Student: A tyrosine sits midway along the strand that this minibinder pairs with on its target, an IS200-like transposase from Algoriphagus.

Target: MSDTYHQVYVQIIFEVKGHQSFLNKDFRQDFFKVMASMIQNLGHKSIIVNGVADHVHCLVGLNPDKKISDLVRDLKTDSNHFLKDKSWVPQKFD

Starting binder: MEIILIRFYPGEKKVEVYVYDGKELREISYEEAIEKLRKMEPKSKKMKKIKEEMIELLEELLAQ

Co-folded model of the target and the binder:
């Protein structure tokens, strides 16, 4: 049984400003799935990943054996790598 | 019953804390969040670790 009734939840908000592919809903949905996988690979529970054209919202259930600061740092780094590596946007992504 | 939500904005280097009371989500200060976390009685060792880590994080943010 989960202790979510008394638990602390973490939300992580990423700006994707200037990334025009986020106007495309198919790309956006694929990216949300990738981010959910990244969160789970970092050892935490992805509760929901969604967003709008210029922001991504992650709601995360914490694994107490992994540091939250590592999650926040690594998720930002890995998501930026994914976006750059896929070349989904023709111009450089900030 | 209250849930603490910690919201990170990594690109802005900003952290906000909210409490949810079953009806609304309300932003609270780091000091209030620490006080609420200290009053929580964790029902497992895992929840105790999460609580302690959150307090430590918020105390570091206050020290900045």
């Amino acid at each position: 049984m989960s202790d979510t009734y008394h638990q602390v939840y973490v939300q992580i908000i990423f700006e994707v400003k200037g990334h025009q592919s986020f106007l495309n809903k198919d790309f956006r949905q694929d990216f949300f799935k990738v981010m959910a996988s990244m969160i789970q690979n970092l050892g935490h529970k992805s509760i929901i990943v969604n967003g709008v054209a210029d922001h991504v919202h992650c709601l995360v259930g914490l694994n107490p054996d992994k540091k939250i600061s590592d999650l926040v740092r690594d998720l930002k780094t890995d998501s930026n790598h994914f976006l750059k590596d896929k070349s989904w946007v023709p111009q450089k992504f900030d | 019953m209250e849930i603490i939500l910690i919201r990170f904005y990594p690109g802005e280097k900003k952290v906000e804390v909210y409490v949810y009371d079953g009806k609304e989500l309300r932003e609270i200060s780091y000091e209030e969040a620490i006080e609420k976390l200290r009053k929580m009685e964790p029902k497992s060792k895992k929840m105790k670790k999460i609580k302690e880590e959150m307090i430590e994080l918020l105390e570091e943010l206050l020290a900045q």

How do they meet?

Tutor: Every structure and outcome here is computed, with no experimental check. The binder's first strand makes backbone hydrogen bonds with that tyrosine, target Y9, and with Q11 and I13. Its second helix lies against target V8, L62, P64 and I68.

Student: What does K49R do in that helix?

Tutor: It is predicted to bind worse. The lysine rests on target P64 and forms a salt bridge with D65, while arginine only grazes both, which may explain the drop.

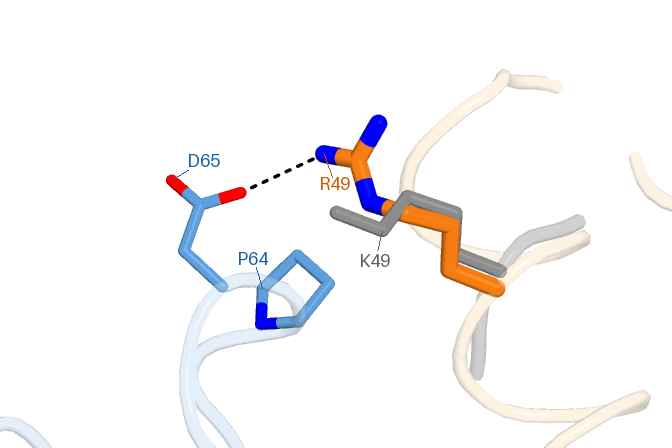
K49R beside target P64 and D65, with the old side chain gray, the new one orange and target residues blue. Each close-up shows one of several predicted models, with close polar atoms joined by dashes; the discussion ignores those that don't recur across predictions.

Student: And E53L, a turn further along?

Tutor: This design ranks better and becomes the incumbent, the base for further substitutions. Glutamate touches target K67 and I68 and bonds to the I68 backbone, whereas leucine leans on P64. Binder E41 and K43 also gain backbone hydrogen bonds to target Q7. A nonpolar residue plausibly suits this greasy patch.

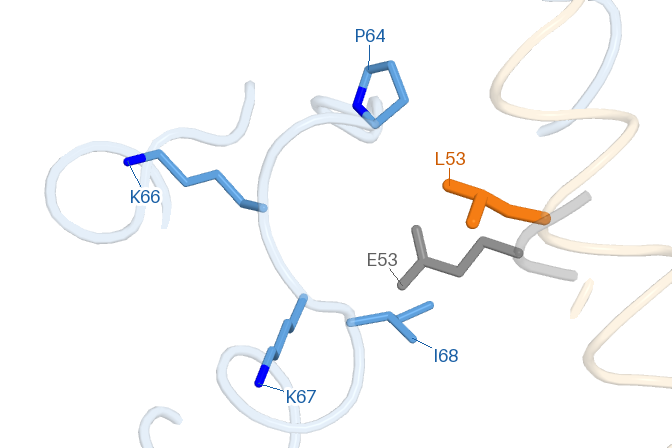
E53L with target P64, K66, K67 and I68.

Student: What about G11E, in the loop after the first strand?

Tutor: It ranks about the same and is not kept. Glycine hardly reaches target K76, while glutamate contacts K76 and E15 and bonds to the E15 backbone. Several loop contacts with target Q7 disappear, perhaps offsetting that gain.

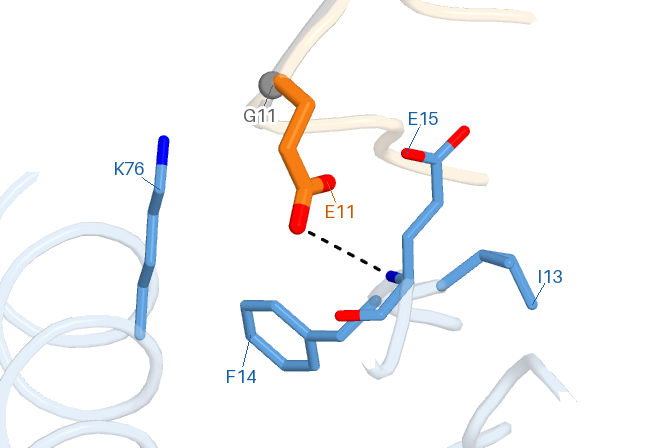
G11E with target I13, F14, E15 and K76.

Student: How does L5I/P10E/E41D/K49A fare?

Tutor: It is expected to be a far weaker binder, with no reliable placement on the target. In the incumbent, P10 nestles against target I12, F14 and V72, and K49 pairs with target D65. A charge in that nonpolar nook could be costly, but no substitution is isolated.

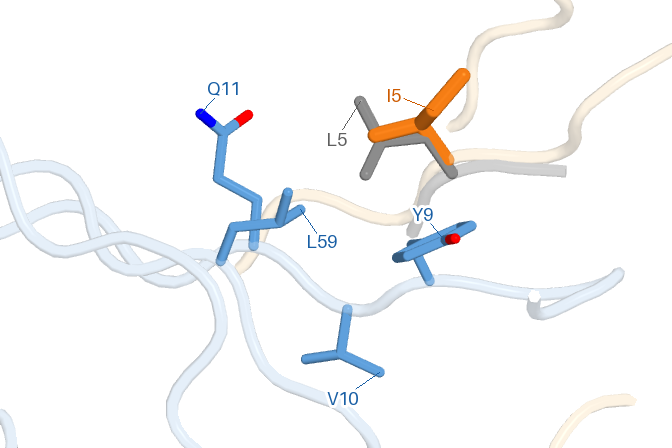
L5I, overlaid on the incumbent's pose, with target Y9, V10, Q11 and L59.

Student: And M40L/P42S/K49I/M54T?

Tutor: It ranks far worse, and its position is uncertain. It replaces binder M40, which covers target Q7 and V8, and removes the charge facing target D65. Binder P42 and M54 make only glancing contacts beforehand, though any of the four could contribute.

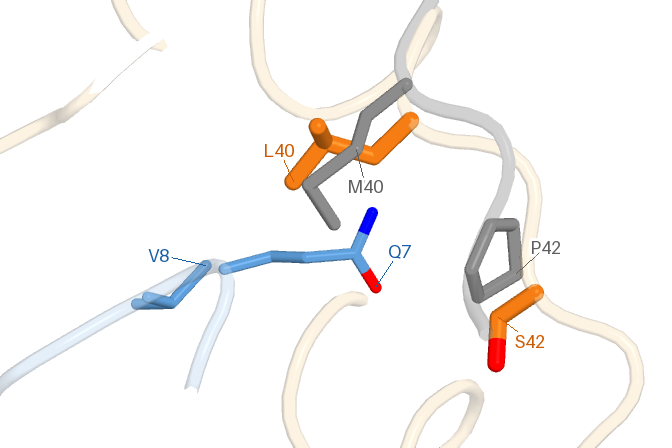
M40L/P42S, overlaid on the incumbent's pose, with target Q7 and V8.

Student: What comes of M1E/I3K/G11E/L57F?

Tutor: It is predicted to bind better, and all four carry forward. F57 reaches target I68, where leucine has no steady contact, and E11 bonds to the target E15 backbone. Binder position 1 stays free, and position 3 still touches target Y9. Since G11E alone is neutral, the added nonpolar contact is a tempting but unproven explanation.

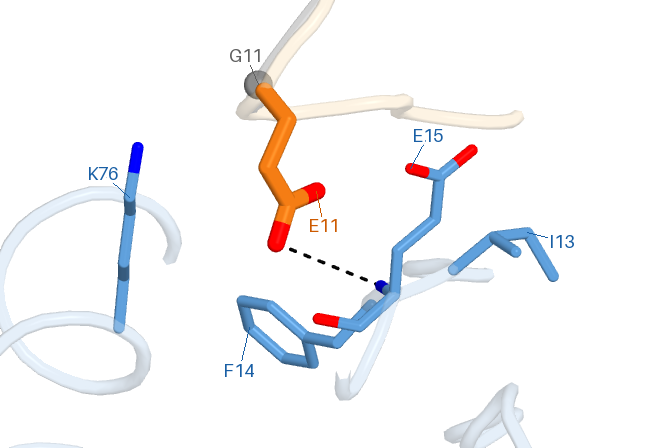
G11E near target I13, F14, E15 and K76.

Student: Does K3R matter, early in the strand?

Tutor: The ranking hardly moves, so K3 stays. Both long, positive side chains lie against target Y9.

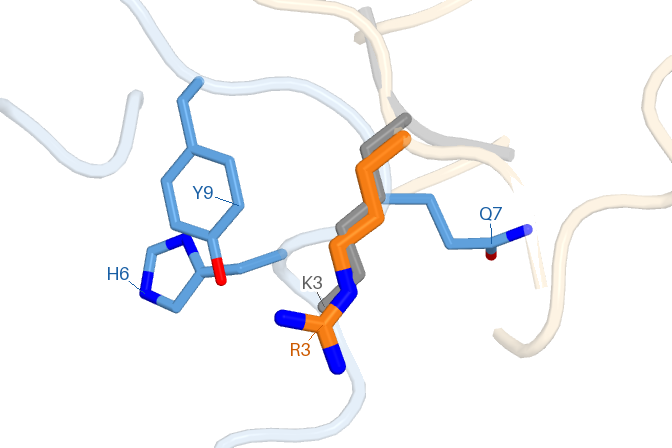
K3R with target H6, Q7 and Y9.

Student: What about I6K/R7Q/Y9F/M40T?

Tutor: This is computed to be very unfavorable, with no dependable pose. In the incumbent, R7 bonds to target Q11 and joins binder Y9 against target I13, while I6 pairs with the target backbone and M40 covers target Q7 and V8. Disturbing them together may undo the strand pairing.

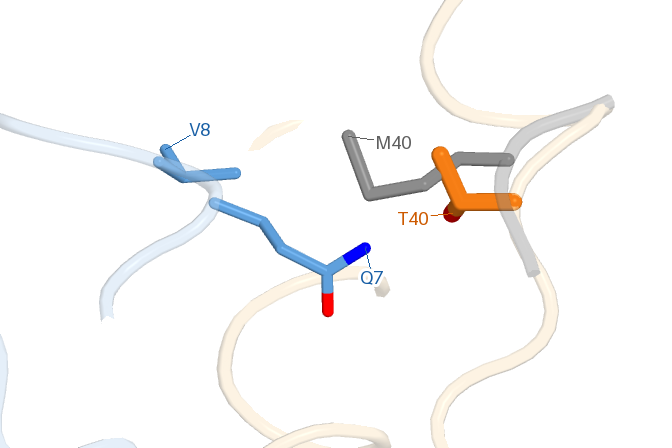
M40T, overlaid on the incumbent's pose, with target Q7 and V8.

Student: And F8E alone, in the same strand?

Tutor: It is predicted to bind far worse. The ring sits among target V10, I12, I68 and V72. Glutamate keeps the backbone bonds to target Q11 and I13 but loses all that packing, suggesting that this hydrophobic pocket needs a nonpolar occupant.

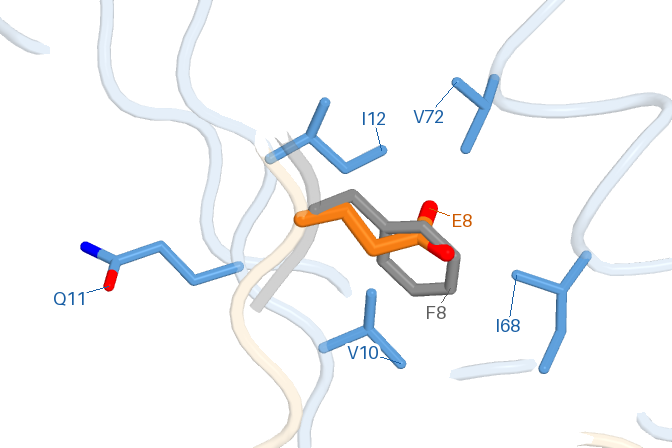
F8E with target V10, Q11, I12, I68 and V72.

Student: How about Y9L next door?

Tutor: It ranks level with the incumbent, which stays. Leucine touches target I13 as tyrosine does, so the ring appears dispensable.

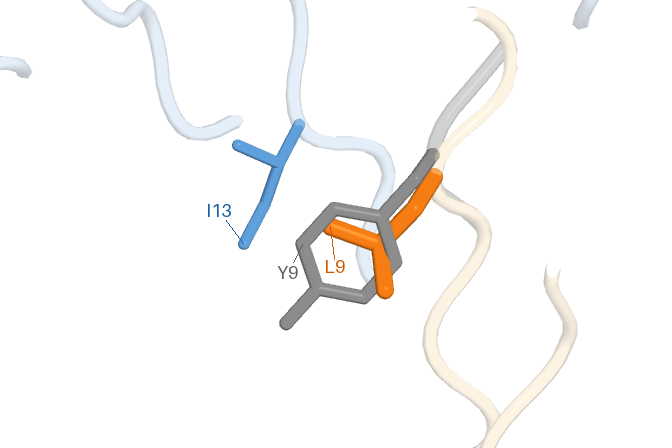
Binder Y9L with target I13.

Student: What does I6V do?

Tutor: It is expected to be a stronger binder and becomes the incumbent. Both residues make the same backbone bonds to target Y9 and Q11, so the contacts do not explain the gain.

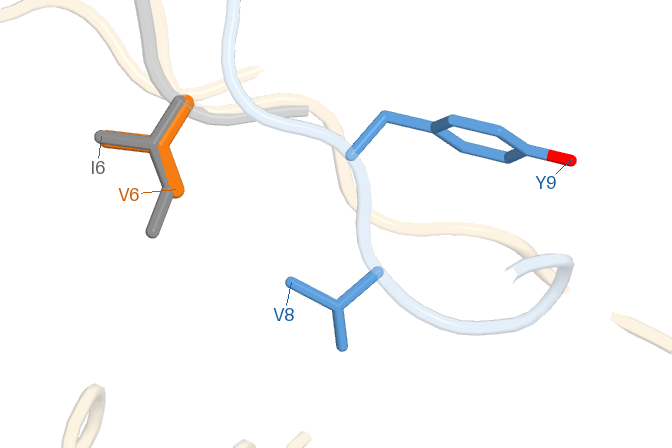
I6V with target V8 and Y9.

Student: And L5Y/Y9D/P42Y/K46R?

Tutor: That design ranks far worse and cannot be placed with confidence. Beforehand, binder L5 touches target Y9 and Q11, binder Y9 covers target I13, and binder K46 meets target P64. Aspartate may be a poor partner for I13, or tyrosine may reshape the loop at binder P42, but the effects are not separated.

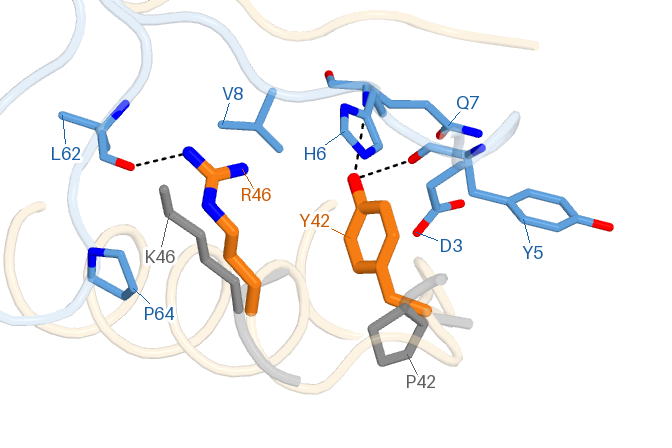
P42Y/K46R with target residues including Q7, V8, L62 and P64.

Student: What does K49R do on this incumbent?

Tutor: Predicted binding is essentially unchanged, and lysine stays. Here lysine only touches target P64, while arginine also forms a salt bridge with D65. That bridge evidently guarantees no gain, and the substitution's effect seems to depend on its surroundings.

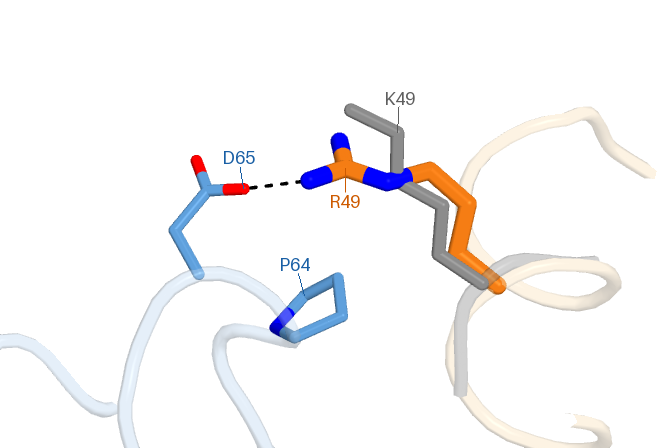
K49R with target P64 and D65.

Student: How does E2D/R7P/M47F/F57N fare?

Tutor: It is expected to be a much weaker binder, with no trustworthy pose. It replaces R7, which meets target Q11 and I13, M47 on target Q7 and V8, and F57 on target I68. Proline tends to distort strands and asparagine is a poor match for isoleucine, though neither can be singled out.

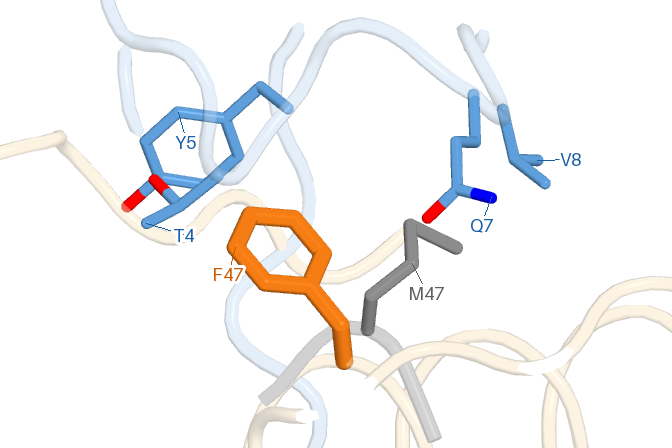
M47F, overlaid on the incumbent's pose, with target T4, Y5, Q7 and V8.

Student: And Y9F by itself?

Tutor: It ranks about the same and is set aside. Phenylalanine keeps the contact with target I13, so the hydroxyl seems to add little.

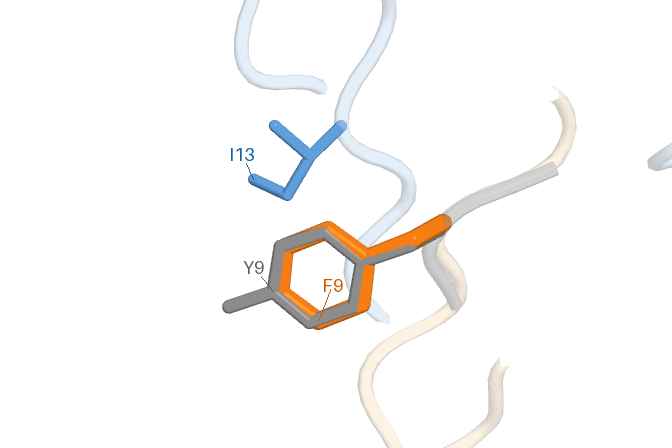
Binder Y9F with target I13.

Student: What about L5Y/K43R/S44G/K46H?

Tutor: This is computed to be neutral, leaving the incumbent in place. Y5 adds contact with target L59, and H46 adds a bond to the target L62 backbone. R43 retains the hold on target Q7, and position 44 stays free. L5Y is therefore tolerated, at least in this company.

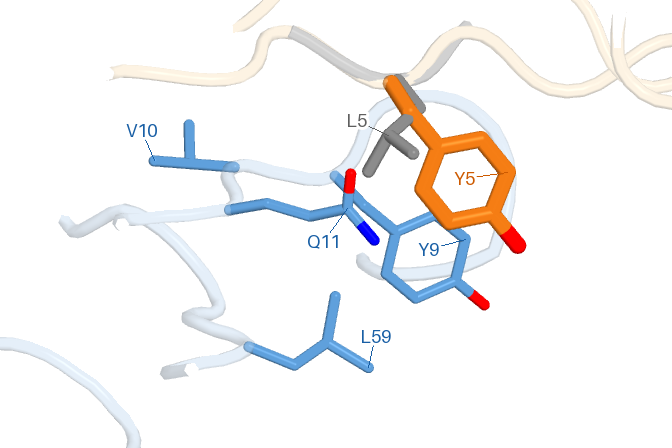
L5Y with target Y9, V10, Q11 and L59.

Student: Does L53V change anything in the second helix?

Tutor: It is predicted to bind about as well, and leucine remains. Leucine now rests on target I68, while valine touches both I68 and P64. Either nonpolar residue seems adequate.

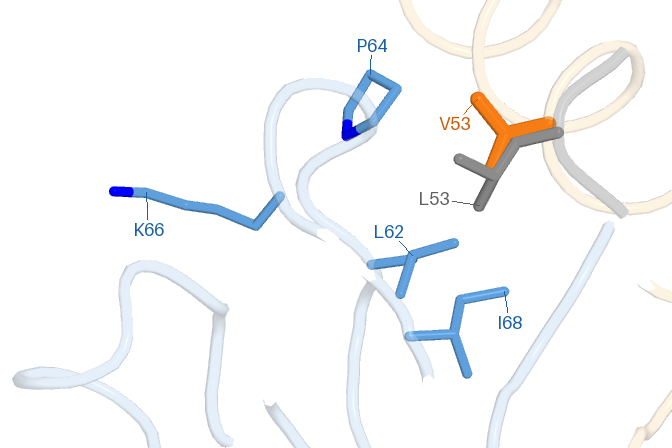
L53V with target L62, P64, K66 and I68.

Student: And M54E beside it?

Tutor: It ranks far worse. Methionine lies against target I68, whereas glutamate bonds to target H6 and the backbone of Q7 and V8. Binder E41 and K43 lose their bonds to target Q7, and M40 leaves target V8. The new bonds probably cannot repay burying a charge and loosening that loop.

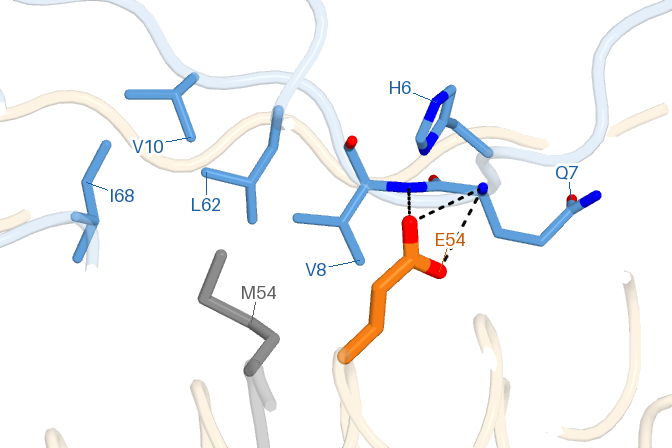
M54E with target H6, Q7, V8, V10, L62 and I68.

Student: Which design is best overall?

Tutor: The one carrying M1E/I3K/I6V/G11E/E53L/L57F. It is predicted to bind far better than the start, with a confidently modelled interface.

Final binder: EEKILVRFYPEEKKVEVYVYDGKELREISYEEAIEKLRKMEPKSKKMKKIKELMIEFLEELLAQ

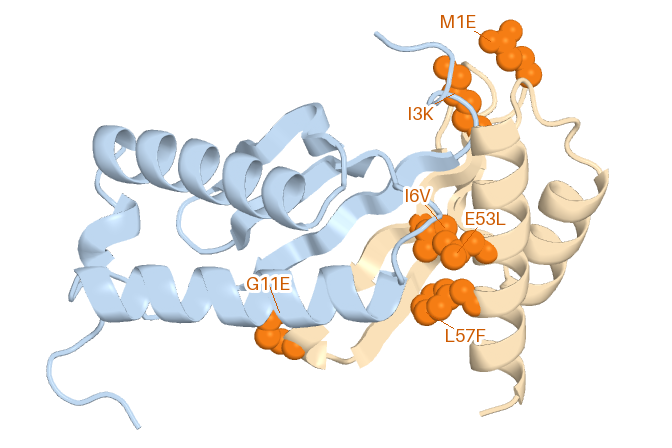
The final complex, with the target pale blue, the binder pale orange and side chains that differ from the start as orange spheres.

Student: So what does this target want from a binder?

Tutor: The predictions favor a strand whose positions 4, 6 and 8 pair with the target backbone from Q7 to I13, with valine preferred over isoleucine at 6. They favor a large hydrophobic residue like F8 in the pocket of target V10, I12, I68 and V72, with binder P10 alongside. Binder position 9 can cover target I13 with tyrosine, phenylalanine or leucine.

On the binder's helix, they favor nonpolar side chains at 53 and 54, and possibly an aromatic one at 57, around target I68. The best design also keeps M40, M47 and I50 against target V8, and its loop bonded to target Q7. Extra hydrogen bonds or salt bridges bring no dependable predicted gain. The clearest thing to avoid is glutamate at binder 8 or 54, and designs that change R7 or P10 along with other interface residues also rank far worse.